# Antibody substitutions against a stress-response A/B barrel protein

The target is a stress-response A/B barrel domain-containing protein from Umbelopsis.

Target sequence: MTVVHVVLVKFKAEVGEAMKQELCNKVVSLKDVIPGIIKASAGKNFSDRSKGFEWGWVFEHTSKKDLDDYAVHPAHQEFVKLLGNYRTDILAFDYEI

Starting Fv, with heavy (H:) and light (L:) chains each numbered sequentially: VH: QVQLQQSGAELVRPGTSVKISCKASGYTSRFIFIGWVKQRPGHGLEWIGDILLHFGQTNYNEKFKGKATLTADTSSSTAYMQLSSLTSEDSAVYFCATDYDGLDYWGQGTTLTVSS VL: DIQMTQSSSSFSVSLGDRTTITCKASEDKRGYFAWFQQKPGNAPRLLISGTHYLATGVPSRFSGSGSGKDYTLSITSLQTEDVATYYCQQWSNFTDTFGGGTKLEIK

Co-folded model of the target and the binder:
């Protein structure tokens, strides 16, 4: 079953738009190093119903196991550590298709 | 490829401060963390904190807040750790370290001896 | 705060034997787990990251496993160069925590 992994983030007030874009580019680049990612995209929110979440990304993984392996992968860990210096909040939402 | 070079051993008196340096080279991304680890016999390894070298953002182990201060000089690619109000409990080997591009790199260690 | 407890502070093993070192976290915070090797006079060296990913240049006789609170480092066919102290580490919520270390000795 294909897994869809949705992540939304809020950033610290002092973080500029260029940095937000750079972080989103970096997370999408994980598809090139971590196995089992079908698709990855990221973008800036344009909706007014997002409860303050500013950017997000959507990954499609080949299986639940591949999502689990993604979660613990060293490249993902490096990104999570980096992102944590800039974000104030994060929401993850996962479902099967 | 990444190299971390630490400043030399220090012998200091209680109640003083010391500043240990860690010069990084061989990296290309500005997103490089320099972490600091304390090691003394009987206590294993203790993570002190880290700093994002080119941005100055820091994270501290709560145990070391007030004891350690992490700074960086981006022009020289050098991280610093200052230890204040030194006691014999601060005598240890201190390492700087980073995870970069999926590999770990460690400095050679700096021995600090706090002696009356 | 997460505490990392290693099962033994030291133990002796025979060359060629299989040995395991265990590490238990006080809480399941879905952290990232790593194993380090340290020989006297040297800095620690990463062996395993992400619970089971072998670091570059580490011999295949090392492996890692675990989930939740319980994590294991395995060494098959023990060699003399494997005499060292082994540390587990968890990173979770911007806090790095090391276990107390396990010293491996040859009988």

All structures and effects on binding are a model's predictions, presumably reasonable guesses but not measurements.

## 1. H:F31Y

Q: In CDR-H1, H:Phe31 packs against target Met19, Glu22, Lys26 and Leu82. What does H:F31Y do?

A: The calculation strongly disfavors it, and the starting design remains the incumbent. No reliable pose emerges. The added hydroxyl may be hard to accommodate in this partly hydrophobic site.

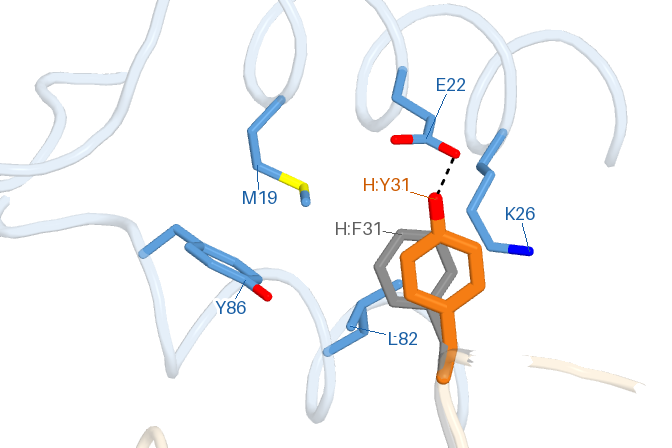
H:F31Y beside target Met19, Glu22, Lys26 and Leu82, with the old side chain gray, the new one orange and target residues blue. Only one of the repeated predictions is pictured each time, with dashes for its possible hydrogen bonds; the text counts only contacts that most of the models share.

## 2. H:D101N

Q: H:Asp101 in CDR-H3 only grazes target Glu78. How does H:D101N fare?

A: It is favored by the calculation and becomes the incumbent. H:Asn101 packs against target Pro74, and H:Asp99 gains a salt bridge to target Lys81. Removing a negative charge near Glu78 probably eases repulsion.

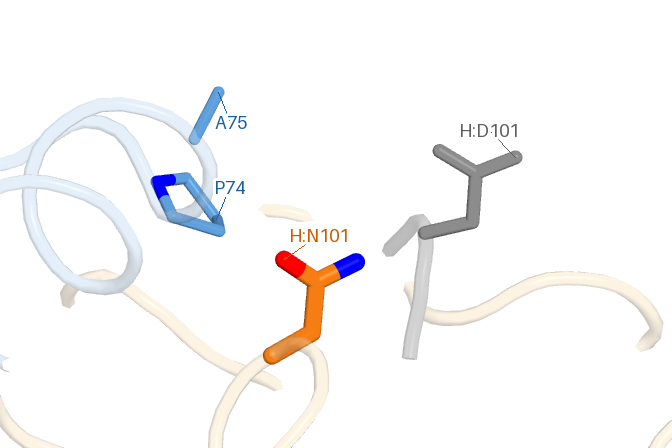
H:D101N near target Pro74 and Ala75, with the old binder overlaid on the new pose.

## 3. H:Q57S/L:G50N

Q: H:Gln57 in CDR-H2 rests on target Asn85, while L:Gly50 in CDR-L2 brushes target Val72 and Pro74. What follows from H:Q57S/L:G50N?

A: The pair is heavily disfavored and dropped. The model cannot place it with confidence. Serine may be too short, or asparagine may crowd the target; this mutant cannot separate the two.

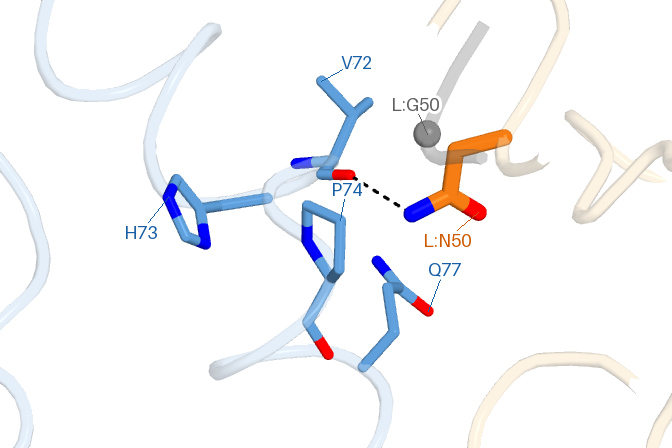
L:G50N with target Val72, His73, Pro74 and Gln77.

## 4. H:F33L

Q: The ring of H:Phe33 in CDR-H1 lies against target Lys81, Leu82 and Asn85. What happens with H:F33L?

A: The calculation disfavors it, so phenylalanine stays. Leucine hardly reaches Lys81, and the salt bridge from H:Asp50 to that lysine disappears. The ring may both cover the patch and help position the lysine.

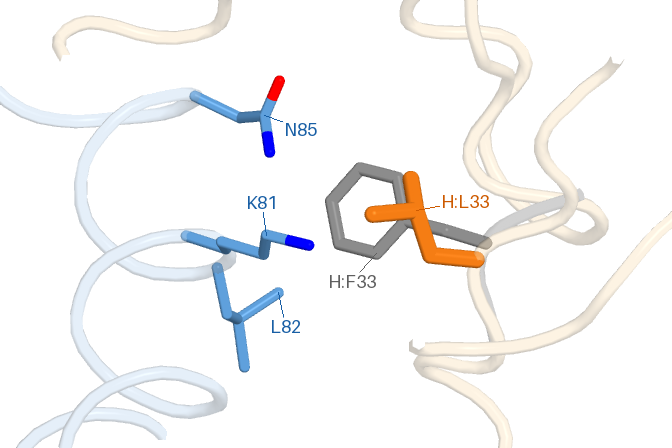
H:F33L with target Lys81, Leu82 and Asn85.

## 5. L:S49G

Q: Framework residue L:Ser49 makes glancing contact with target Pro74. What is the effect of L:S49G?

A: The calculation is essentially indifferent, and the incumbent stands. Glycine still skims Pro74, though H:Asn101 no longer packs there. The serine side chain seems to contribute little.

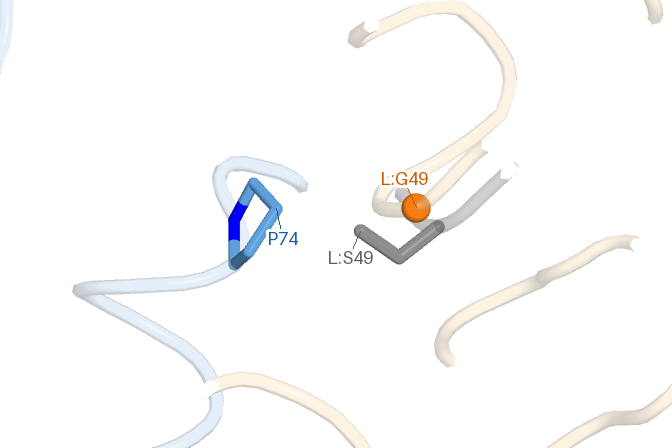
L:S49G next to target Pro74.

## 6. L:Y53A

Q: L:Tyr53 in CDR-L2 covers target Val72, His73 and Pro74. How is L:Y53A judged?

A: It is strongly disfavored, and tyrosine is retained. No dependable pose is found. A methyl group presumably cannot replace the broad surface that the ring lays over these residues.

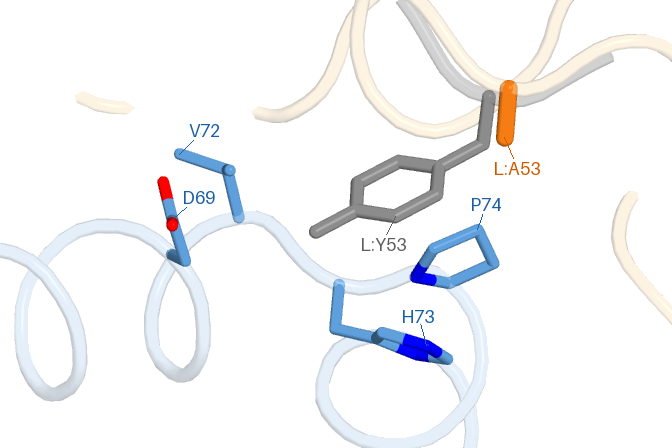
L:Y53A overlaid on the earlier design's pose, with target Asp69, Val72, His73 and Pro74.

## 7. H:F31I/H:N101R

Q: H:Phe31 sits among target Met19, Glu22, Lys26 and Leu82, and H:Asn101 leans on target Pro74. What comes of H:F31I/H:N101R?

A: The calculation disfavors the pair by a wide margin, and neither substitution is kept. The pose is uncertain. Isoleucine's branched shape may fit poorly, or arginine may be too bulky.

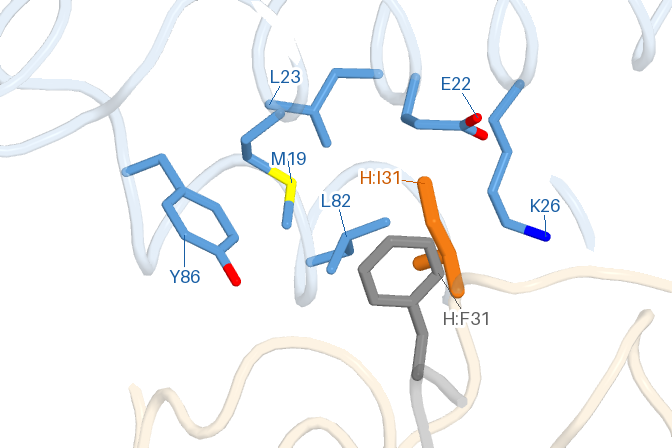
H:F31I among target Met19, Glu22, Leu23, Lys26 and Leu82.

## 8. H:F31I/L:S49R

Q: With H:Phe31 in that same site and L:Ser49 just touching target Pro74, how does H:F31I/L:S49R compare?

A: It too is strongly disfavored and set aside. Again there is no trustworthy pose. H:F31I, shared with the previous mutant, is the natural suspect, but each pair also introduces an arginine that could be responsible.

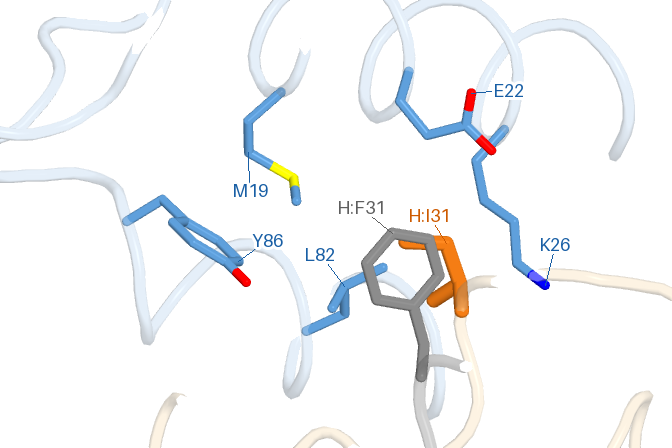
H:F31I with target Met19, Glu22, Lys26, Leu82 and Tyr86.

## 9. H:L52D

Q: H:Leu52 in CDR-H2 nestles against target Leu82 and Tyr86. What does H:L52D bring?

A: The mutant is disfavored, leaving the incumbent in place. Aspartate contacts and hydrogen-bonds to target Asn85, while H:Asn59 loses its bond there. H:Phe55 gains packing on Tyr86, and H:Gln57 bonds to target Lys12. These gains apparently cannot repay the lost hydrophobic contact.

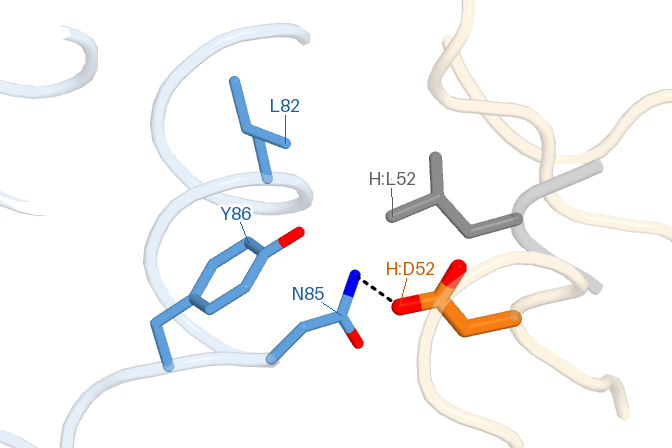
H:L52D with target Leu82, Asn85 and Tyr86.

## 10. H:N59D

Q: H:Asn59 in CDR-H2 hydrogen-bonds to target Asn85. Where does H:N59D lead?

A: The calculation disfavors it, and asparagine remains. H:Asp59 makes no lasting contact with the target. Although similar in size, aspartate adds charge and lacks the amide donor, which may explain the missing bond.

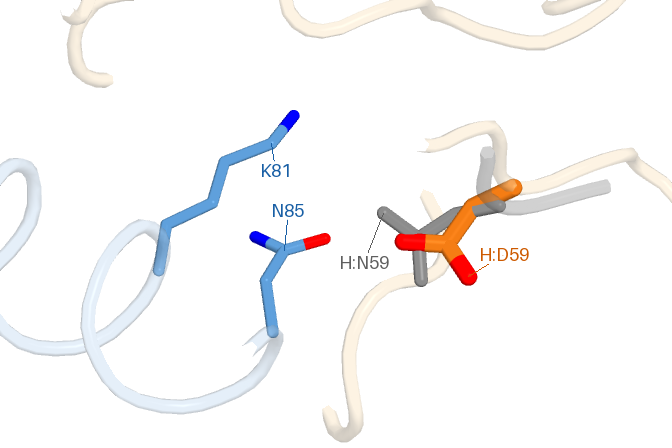
H:N59D near target Lys81 and Asn85.

## 11. L:G50T

Q: L:Gly50 lies at the edge of contact with target Val72 and Pro74. How does L:G50T turn out?

A: Threonine is disfavored and not adopted. It hydrogen-bonds to the Val72 backbone and packs against target Pro74 and Gln77, so the contacts do not explain the result. Perhaps a side chain here strains the loop or hinders close approach.

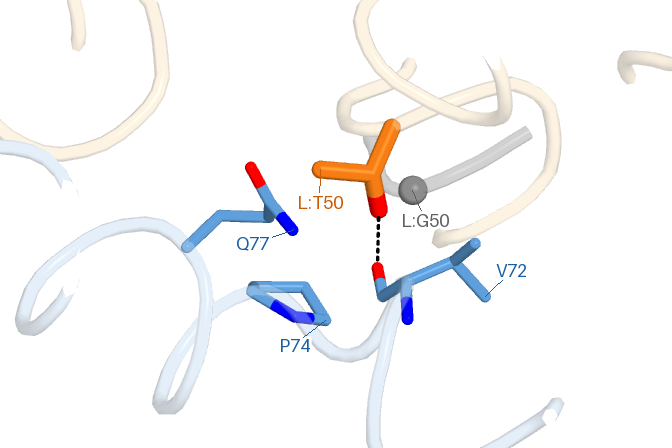
L:G50T with target Val72, Pro74 and Gln77.

## 12. L:S49N/L:Y53R

Q: L:Ser49 grazes target Pro74, and L:Tyr53 spans target Val72, His73 and Pro74. What about L:S49N/L:Y53R?

A: Together they are disfavored, and both are discarded. Both new residues pack on Pro74, and arginine keeps His73 but misses Val72. H:Asn101 trades Pro74 for a backbone hydrogen bond with target Glu78. H:Phe33 leaves target Asn85, and H:Asp99 loses its salt bridge. Reduced coverage may matter, though neither substitution is isolated.

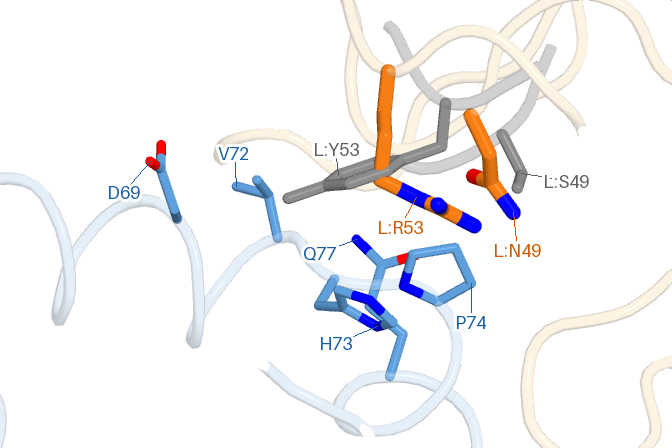
L:S49N/L:Y53R with target Val72, His73 and Pro74.

## 13. H:F33W

Q: H:Phe33 contacts target Lys81, Leu82 and Asn85. What does the calculation make of H:F33W?

A: It disfavors the substitution, so the incumbent is unchanged. Tryptophan keeps Lys81 and Asn85 but loses Leu82, as leucine did. Phenylalanine seems to have the shape needed to reach all of them.

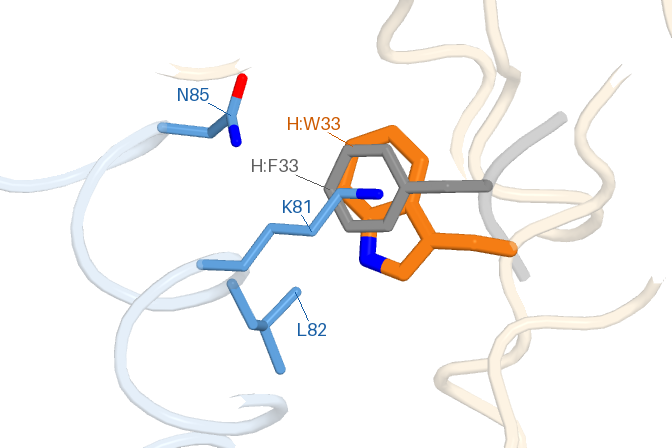
H:F33W against target Lys81, Leu82 and Asn85.

## 14. L:W91L/L:F94Q

Q: In CDR-L3, L:Trp91 packs against target Val80 and Lys81, and L:Phe94 against target Lys81 and Gly84. What results from L:W91L/L:F94Q?

A: The calculation strongly favors the pair, which joins H:D101N in the new incumbent. Leucine retains only Lys81. Glutamine preserves the old packing and hydrogen-bonds to the Lys81 backbone and target Asn85. H:Gln57 gains hydrogen bonds to target Asn85 and Tyr86, while the H:Asp99 salt bridge and H:Asn101 packing vanish. The richer polar network plausibly helps, but neither substitution can be credited alone.

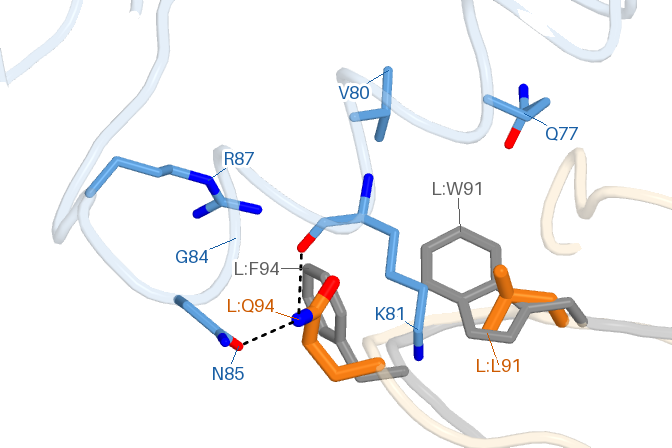
L:W91L/L:F94Q with target Val80, Lys81, Gly84 and Asn85.

## 15. L:G50L

Q: L:Gly50 still sits lightly against target Val72 and Pro74. What is the verdict on L:G50L?

A: Leucine is sharply disfavored, and glycine stays. The model settles on no convincing pose. Taken with the threonine result, this suggests little room for a side chain.

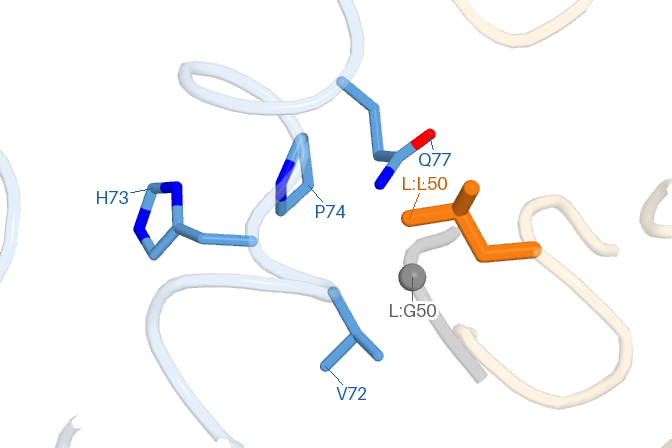
L:G50L with target Val72, His73, Pro74 and Gln77.

## 16. H:F55M/L:G50V

Q: H:Phe55 in CDR-H2 rests on target Met19, and L:Gly50 skims target Val72 and Pro74. How does H:F55M/L:G50V perform?

A: This mutant is strongly disfavored and left behind. Its placement is unreliable. Valine fits the pattern of crowding at L:Gly50, although losing the ring on Met19 could also contribute.

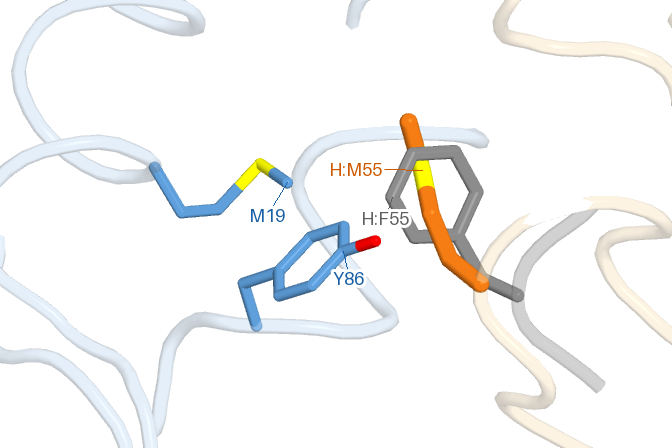
H:F55M near target Met19 and Tyr86.

## 17. H:F31L

Q: H:Phe31 continues to pack against target Met19, Glu22, Lys26 and Leu82. What changes with H:F31L?

A: The calculation disfavors it, and phenylalanine is kept. Leucine holds those contacts and adds target Leu23. H:Asn101 gains a hydrogen bond to Lys26, and L:His52 packs on target Val72. However, H:Phe33 leaves target Asn85, and H:Gln57 loses its bonds to target Asn85 and Tyr86. The different shape may shift the binder at that network's expense.

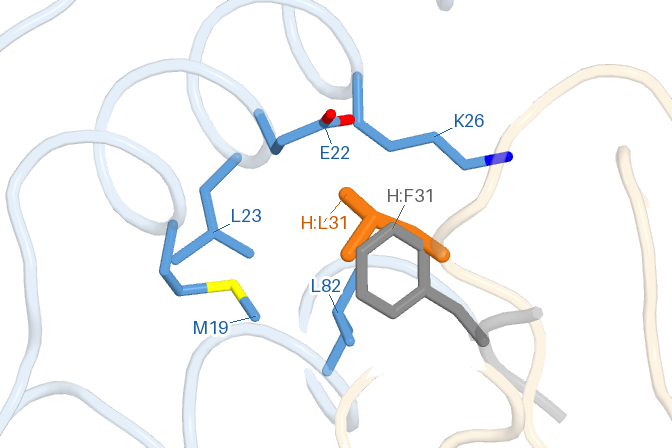
H:F31L with target Met19, Glu22, Leu23, Lys26 and Leu82.

## What the predictions favor

The best design is H:D101N/L:W91L/L:F94Q, which has a confidently modelled interface and is strongly favored over the start.

Final sequence: VH: QVQLQQSGAELVRPGTSVKISCKASGYTSRFIFIGWVKQRPGHGLEWIGDILLHFGQTNYNEKFKGKATLTADTSSSTAYMQLSSLTSEDSAVYFCATDYNGLDYWGQGTTLTVSS VL: DIQMTQSSSSFSVSLGDRTTITCKASEDKRGYFAWFQQKPGNAPRLLISGTHYLATGVPSRFSGSGSGKDYTLSITSLQTEDVATYYCQQLSNQTDTFGGGTKLEIK

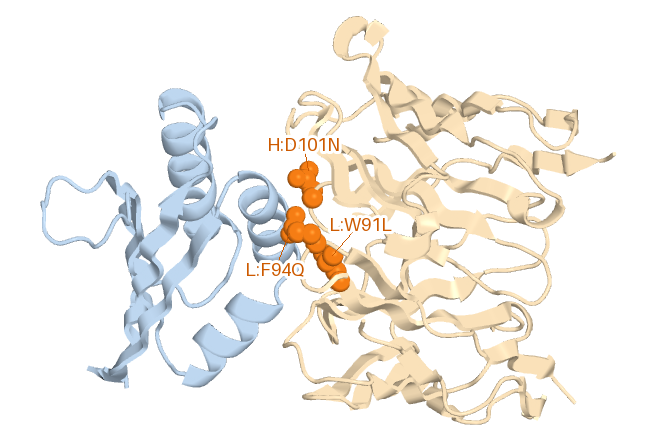
The final complex, with the target pale blue, the binder pale orange and side chains that differ from the start as orange spheres.

On this largely helical target surface, the predictions favor well-fitted hydrophobic side chains around Met19, Leu82 and Tyr86. H:Phe31, H:Phe33 and H:Leu52 each outperform the replacements tried. Over target Val72, His73 and Pro74, they favor the ring of L:Tyr53, which also hydrogen-bonds to the target's Asp69 backbone in the final model, with L:Gly50 left small.

Target Asn85 appears to want neutral amides, supplied by H:Gln57, H:Asn59 and L:Gln94. Salt bridges from H:Arg30 to target Glu22 and from H:Asp50 to target Lys81 persist, though neither is tested directly. Near target Glu78, neutral H:Asn101 is preferred to aspartate; H:Asp99 remains close to that glutamate, a possible source of repulsion.

The predictions argue against adding bulk at L:Gly50, removing the ring of L:Tyr53, reshaping H:Phe31 or H:Phe33, and placing aspartate at H:Leu52 or H:Asn59, even when a substitution creates new contacts.